Mutating a nanobody against a Tsi6 domain-containing protein

The target, a Tsi6 domain-containing protein from Bacteroidota (possibly a single domain of it): MNYKEVNTKKEYNNLLNELSIESKILAVKYPEISIYKSIYNQIGDIQSMIHNNIKLSENDIYKKYSIGAIAVKNFDCEKDIFGRKLQDLFGALFEYWNMPES

The starting nanobody: QVQLQESGGGLVQAGGSLRLSCAASGQTDSIYAMGWFRQAPGKEREFVALIKLRSGIAYYADSVQGRFTISRDNAETTVYLQMNSLKPEDTAVYYCAASRGYPGRRPQFWGYWGQGTQVTVSS

A model of the two together, with the target as the first chain:
Amino acid sequence: MNYKEVNTKKEYNNLLNELSIESKILAVKYPEISIYKSIYNQIGDIQSMIHNNIKLSENDIYKKYSIGAIAVKNFDCEKDIFGRKLQDLFGALFEYWNMPES
Amino acid sequence: QVQLQESGGGLVQAGGSLRLSCAASGQTDSIYAMGWFRQAPGKEREFVALIKLRSGIAYYADSVQGRFTISRDNAETTVYLQMNSLKPEDTAVYYCAASRGYPGRRPQFWGYWGQGTQVTVSS
Repeated sequence: MNYKEVNTKKEYNNLLNELSIESKILAVKYPEISIYKSIYNQIGDIQSMIHNNIKLSENDIYKKYSIGAIAVKNFDCEKDIFGRKLQDLFGALFEYWNMPES
Repeated sequence: QVQLQESGGGLVQAGGSLRLSCAASGQTDSIYAMGWFRQAPGKEREFVALIKLRSGIAYYADSVQGRFTISRDNAETTVYLQMNSLKPEDTAVYYCAASRGYPGRRPQFWGYWGQGTQVTVSS
């Protein structure tokens, strides 16, 4: 899988928007699979946290968001682009406030 | 499959410098990041530094910021940790790690690990 880095706040927010749409589609299509709704809700919460300029500690991010664990537990992130995007969204969150705007 | 080979550990006096190396081999073309963790006796493995291989952007733990520098070679499959102004509290086994996705700073998100190399800083 060719990988594109998330290096700016603009790129991070684009990834958030992309995954918000994708996870909502999956939650509607597979309502019996609760992780899709969980992912969708967590992405919305991340968007709200960023909008409100709330800078969580590393430990608080791990306590509040399970997207990284969901990605590695439920997807083959080497082959599944949705899972890889989730892992990247979670990992890049730790550096978001230090990223340039664009 | 990725294999990591560390080198450069040893004994050094406080204030001194050491340079650690980590060479990755195998299916290295999709590695997103490489980094260093360390583990002192009786403590948990802690993050030291990471570098994104394609961009070269690096991040450091607060405890080593300004003293340690992570870098990569032109092949993007070997990384180095230059450790300057070493202190006795830097004594630990240093582990190289690699990840195919963005791993964050906790060990559980890193998929590949070296065997570790001992760094001992004497006073």

The site was a largely helical surface of the target, running from Glu58 to Tyr62 and from Arg84 to Asn98, bordered by loop residues Glu5 to Asn7, Glu78 and Met99. Numbering is sequential along each chain and follows no antibody scheme. All structures and binding effects described here were computed, and none was measured.

Each mutant was made from the working design, the best nanobody up to that point, and compared with it. At first this was the starting sequence, which could not be placed on the target with confidence.

The mutation p.Arg54Tyr, in the nanobody's CDR2 loop, was predicted to weaken binding. It exchanged a flexible, positively charged side chain for a neutral ring. Neither version had a reliable position on the target, so no contact could explain the difference, and Arg54 stayed.

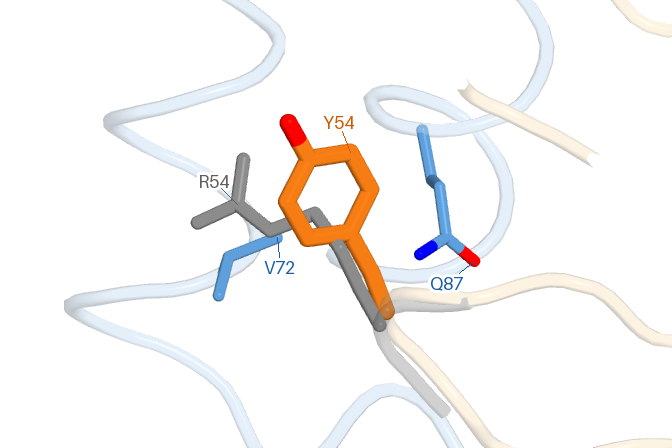
The p.Arg54Tyr mutation near target Val72 and Gln87, with the old binder laid onto the new pose; in close-ups the old side chain is gray, the new one orange and target residues blue. These views use one predicted model apiece and draw its polar contacts as dashes; some don't hold up in repeat predictions, and the text doesn't count them.

Pairing p.Lys52Tyr in CDR2 with p.Tyr102Met in CDR3 reduced predicted binding. One mutation removed a positive charge and the other replaced a ring with a flexible chain. The binding mode remained uncertain, and both were dropped without either being singled out.

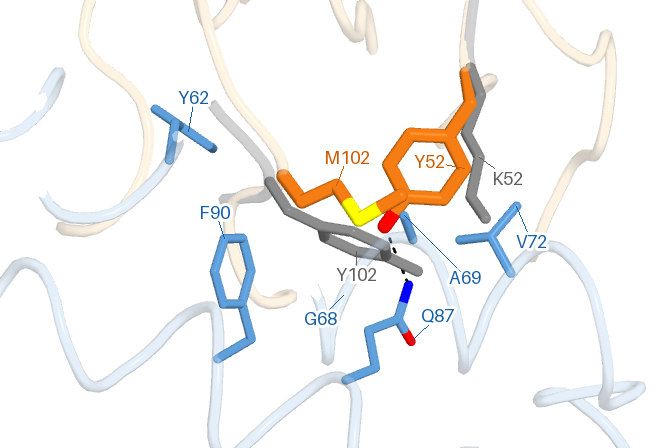
The p.Lys52Tyr and p.Tyr102Met mutations with target Tyr62, Val72, Gln87 and Phe90, the old binder laid onto the new pose.

A mutant carrying p.Tyr32Trp in CDR1 and p.Lys52Phe was predicted to bind more weakly. Both added aromatic bulk, but the nanobody still found no well-defined seat. The cause was unclear, and the pair was set aside.

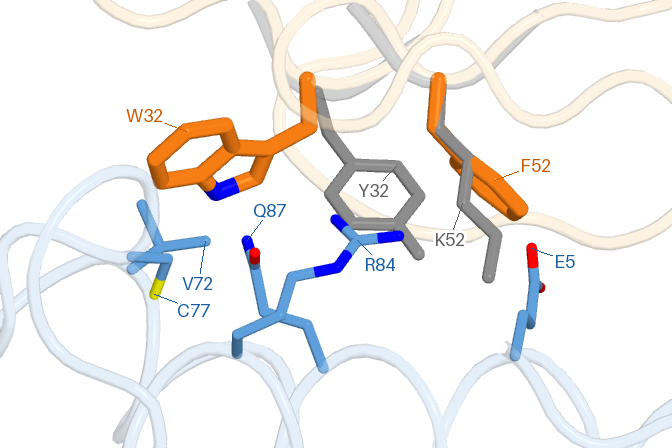
The p.Tyr32Trp and p.Lys52Phe mutations with target Glu5, Val72, Cys77 and Arg84, the old binder laid onto the new pose.

In CDR2, p.Ser55Gly was predicted to destabilize the complex. Glycine lacks serine's hydroxyl and loosens the backbone, but without a trustworthy arrangement neither effect could be tied to the result. The starting sequence remained the working design.

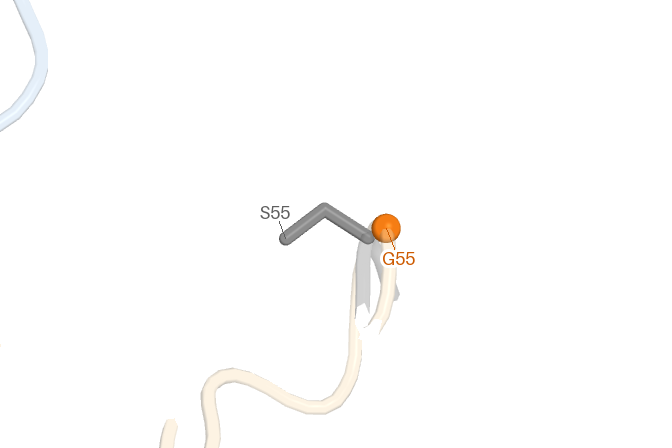
The p.Ser55Gly mutation, the old binder laid onto the new pose, with no target residue close enough to be drawn.

With p.Tyr102Trp in CDR3, predicted binding was greatly improved, and the nanobody took up a confident position. Trp102 lay against target Asp88, Gly91, Ala92, Glu95 and Met99. It made a backbone hydrogen bond with Asp88 and hydrogen-bonded to the backbone of Gly91. Glycine and alanine leave a shallow, open patch on a helix, which the broad indole ring probably covered well. This mutant became the working design.

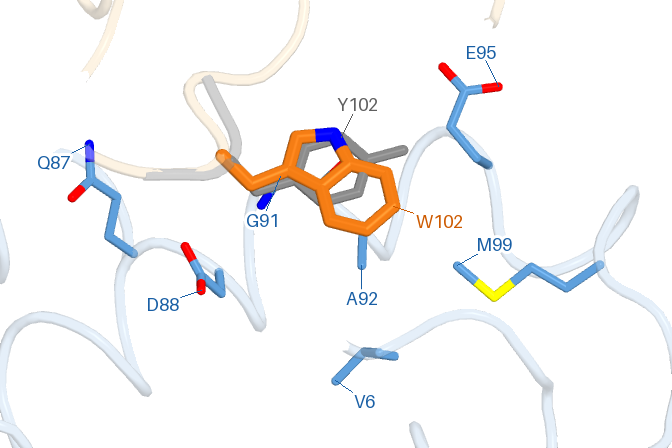
The p.Tyr102Trp mutation with target Asp88, Gly91, Ala92, Glu95 and Met99.

Nearby, p.Arg105Tyr was predicted to make binding weaker. Arg105 had rested against target Glu58 and formed a salt bridge with Glu95. Tyrosine kept the backbone hydrogen bond with target Tyr62, leaned on Phe94 and Glu95, and offered Glu95 only a neutral hydrogen bond. The nanobody's Ser55 and Phe109 gained backbone hydrogen bonds with target Glu5 and Gln87, respectively, while Trp102 lost its bond to Gly91. A positive charge seemed better suited to this acidic spot, and arginine was retained.

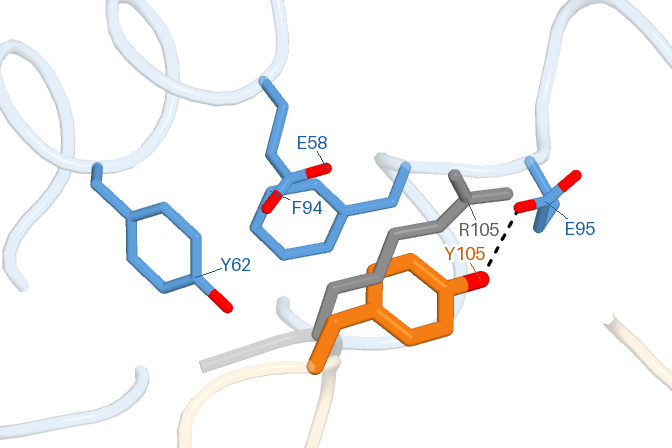
The p.Arg105Tyr mutation with target Glu58, Tyr62, Phe94 and Glu95.

The CDR1 mutation p.Tyr32Thr was predicted to destabilize the complex severely. Tyr32 had lain against target Glu5 and Arg84, whereas the mutant could no longer be placed reliably. Threonine was probably too short to stand in for the ring, and it was not kept.

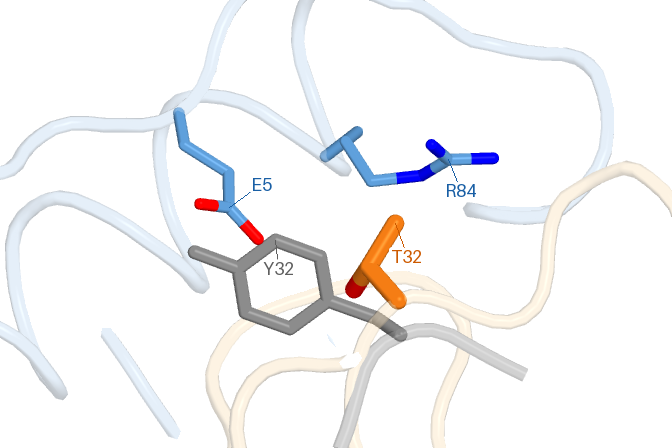
The p.Tyr32Thr mutation with target Glu5 and Arg84.

Combining p.Tyr32Arg with p.Trp102Tyr sharply reduced predicted binding. The mutant gave up both the ring beside target Glu5 and Arg84 and the indole over Gly91 and Ala92, and its position became uncertain. Arginine might in principle pair with Glu5 or be repelled by Arg84, but its effect could not be separated from that of losing tryptophan. Both mutations were discarded.

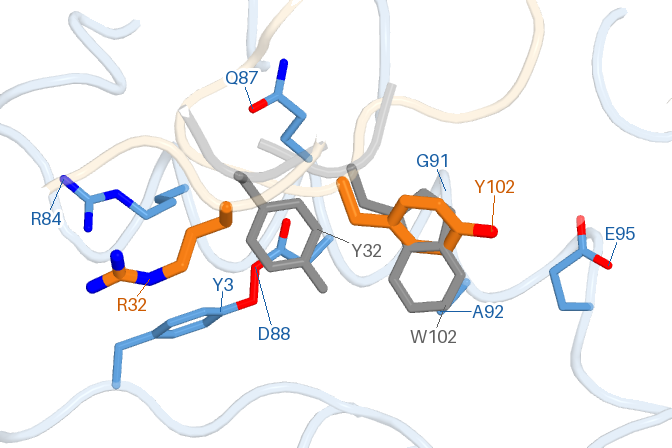
The p.Tyr32Arg and p.Trp102Tyr mutations with target Arg84, Asp88, Gly91, Ala92 and Glu95.

Together, p.Gly104Pro and p.Gln108Glu in CDR3 were predicted to stabilize the complex. Gly104 had only grazed target Tyr62, Gly91 and Phe94, whereas proline nestled against these and Phe90. Its nonpolar ring suits aromatic neighbors and may also have stiffened the loop. Position 108 made no lasting contact with either side chain. Trp102 reached target Val6 but lost its hydrogen bond to Gly91, and the nanobody's Phe109 left target Gly68 and Ala69. Proline offered the more visible explanation, although neither mutation was tested alone. Both entered the working design.

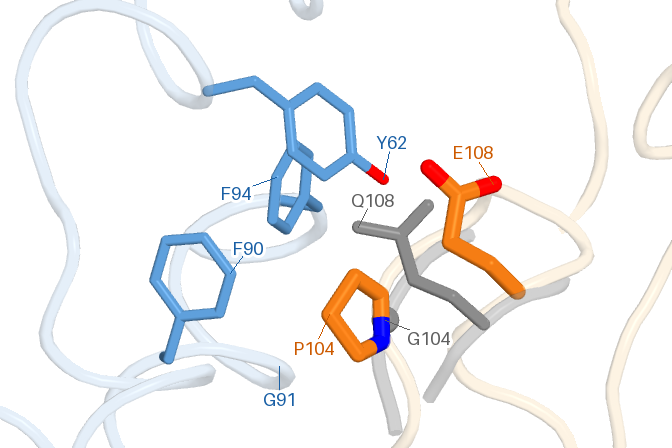
The p.Gly104Pro and p.Gln108Glu mutations with target Tyr62, Phe90, Gly91 and Phe94.

The p.Tyr32Phe mutant was predicted to bind much more tightly. The ring sat against target Glu5 before and after, so the contacts did not explain the gain. One possibility is that tyrosine's hydroxyl had been partly shielded from water without a good partner, a cost that phenylalanine avoids. Phe32 was carried forward.

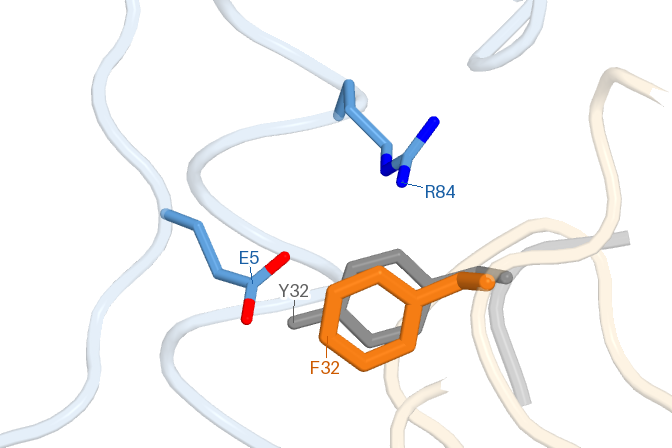
The p.Tyr32Phe mutation with target Glu5 and Arg84.

On its own, p.Trp102Tyr caused a large drop in predicted binding. Tyrosine preserved the backbone hydrogen bond with target Asp88 and still covered Asp88, Gly91, Ala92 and Glu95, but it did not reach Val6 or Met99. In the nanobody, Lys52 also lost its salt bridge with target Glu5, and Tyr59 lost touch with target Asn98. The larger indole apparently bridged the helix and the neighboring loops, helping to seat CDR2 as well. Trp102 stayed.

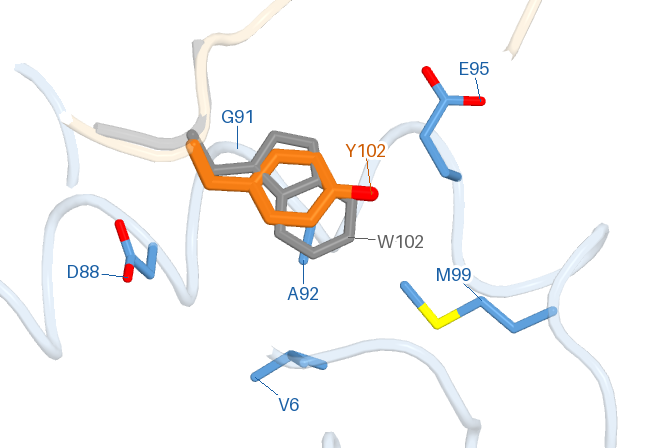
The p.Trp102Tyr mutation with target Val6, Asp88, Gly91, Ala92, Glu95 and Met99.

After p.Arg100Tyr in CDR3, predicted binding was essentially unchanged. Arg100 had formed a salt bridge with target Glu78 and a backbone hydrogen bond with Arg84. Tyrosine gave these up and rested on Cys77 and Glu78. The nanobody's Gln1 and Gly101 gained backbone hydrogen bonds with target Glu78 and Gln87, respectively, and Phe32 met target Tyr3. Meanwhile Tyr59 parted from target Asn98, and Pro104 from target Gly91. Gains and losses may have balanced, and the working design kept arginine.

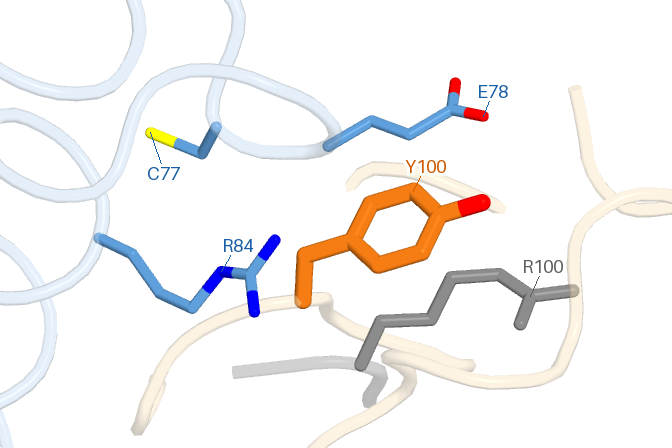
The p.Arg100Tyr mutation with target Cys77, Glu78 and Arg84.

The double mutant with p.Trp102Tyr and p.Pro104Gly was predicted to bind far more weakly. Tyrosine again fell short of target Val6 and Met99, and the links from Lys52 to target Glu5 and from Tyr59 to target Asn98 disappeared. Glycine merely brushed the aromatic patch that proline had filled, while the nanobody's Phe109 returned to target Gly68. Since p.Trp102Tyr alone had been so costly, this said little about proline's own worth. Neither mutation was adopted.

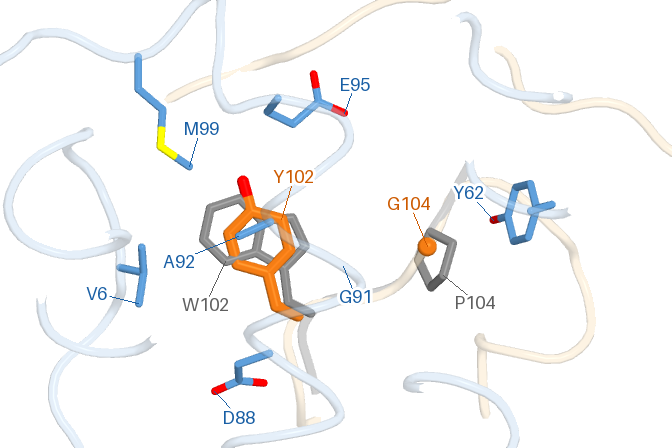
The p.Trp102Tyr and p.Pro104Gly mutations with target Val6, Tyr62, Gly91, Phe94 and Met99.

Introducing p.Ser55Ala left predicted binding about the same. Serine's hydrogen bond to target Glu5 gave way to faint contact with Glu5 and Asn7. That bond apparently added little, perhaps because water could replace it. With nothing gained, Ser55 remained.

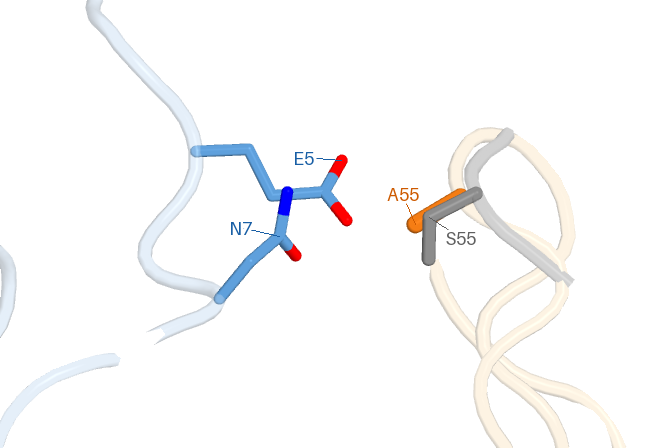
The p.Ser55Ala mutation with target Glu5 and Asn7.

In CDR3, p.Arg105Gln with p.Arg106Leu was predicted to destabilize the complex strongly. Arg105 had formed salt bridges with target Glu58 and Glu95, while Arg106 had hydrogen-bonded to target Asn59 and lain along Tyr62. Both had made backbone hydrogen bonds with Tyr62. The neutral replacements left no dependable binding mode. Losing positive charge beside the glutamates was a plausible cause, though the share of each mutation was unknown, and both arginines were kept.

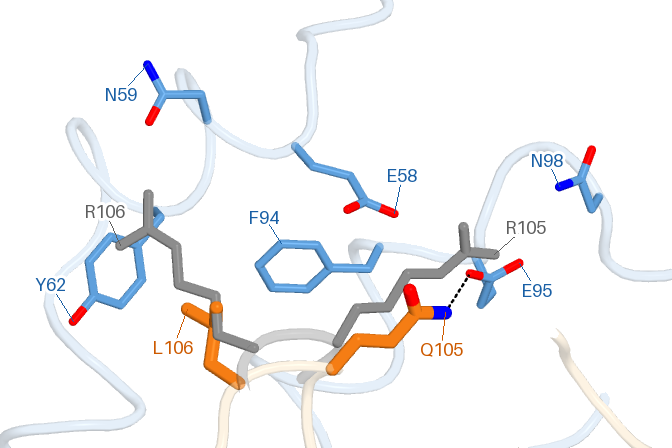
The p.Arg105Gln and p.Arg106Leu mutations with target Glu58, Asn59, Tyr62 and Glu95.

Predicted binding fell steeply when p.Trp102Tyr was joined by p.Pro103Ile, and the nanobody's placement became uncertain. Pro103 had scarcely met target Gly91, so any role it played was more likely in shaping the loop. Losing the indole's reach from Val6 to Met99 could have accounted for much of the decline, leaving isoleucine's effect unresolved. The working design did not change.

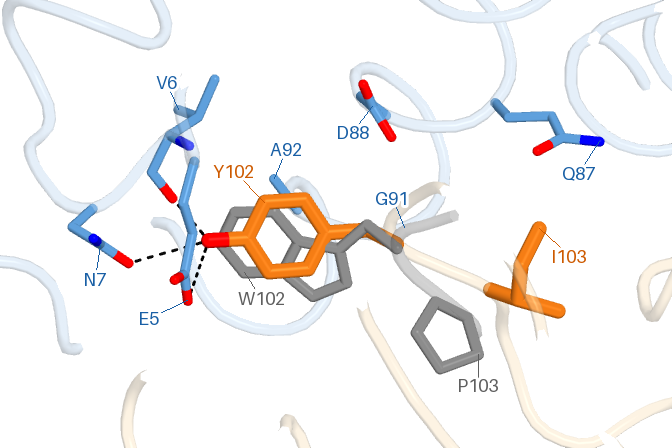
The p.Trp102Tyr and p.Pro103Ile mutations with target Val6, Asp88, Gly91 and Ala92.

The p.Phe32Val mutation greatly reduced predicted binding. Phenylalanine had pressed against target Glu5, whereas valine only skimmed Glu5 and Arg84, and the nanobody's Tyr59 lost contact with target Asn98. Like threonine, valine is short and branched, suggesting that nonpolar character was insufficient without the reach of a ring. Phe32 was retained.

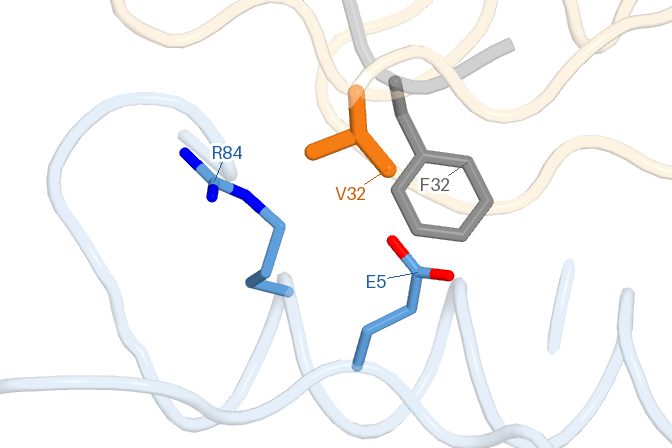
The p.Phe32Val mutation with target Glu5 and Arg84.

The best design overall carried p.Tyr32Phe, p.Tyr102Trp, p.Gly104Pro and p.Gln108Glu. It had a confidently modelled interface and was predicted to bind far more tightly than the starting nanobody.

Its sequence: QVQLQESGGGLVQAGGSLRLSCAASGQTDSIFAMGWFRQAPGKEREFVALIKLRSGIAYYADSVQGRFTISRDNAETTVYLQMNSLKPEDTAVYYCAASRGWPPRRPEFWGYWGQGTQVTVSS

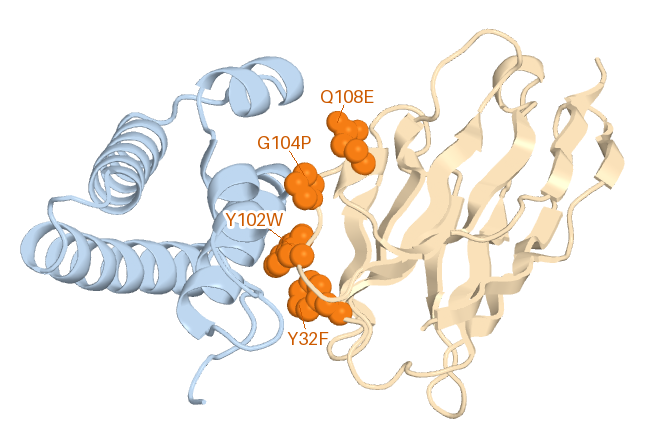
The whole final complex, with the target pale blue, the binder pale orange and the side chains that differ from the start as orange spheres.

For this target, the predictions favored tryptophan at binder position 102, covering target Gly91 and Ala92 and reaching Val6 and Met99, and phenylalanine at binder position 32, against target Glu5. Proline at 104 fitted among target Tyr62, Phe90 and Phe94, although its predicted benefit was seen only together with Glu108. The binder's Phe109 also rested on Tyr62 and Phe90.

Around this core, the models favored positive side chains facing the target's glutamates. Arg105 paired with Glu58 and Glu95, supported by Arg106 at target Asn59 and Tyr62. In CDR2, Lys52 and Arg54 both paired with target Glu5, though they were only mutated before the nanobody had a settled position. Binder positions 55 and 100 were more forgiving, accepting alanine and tyrosine, respectively. The predictions argued against shrinking Trp102 to tyrosine, placing a short branched residue or restoring the hydroxyl at position 32, and removing the positive charge at position 105.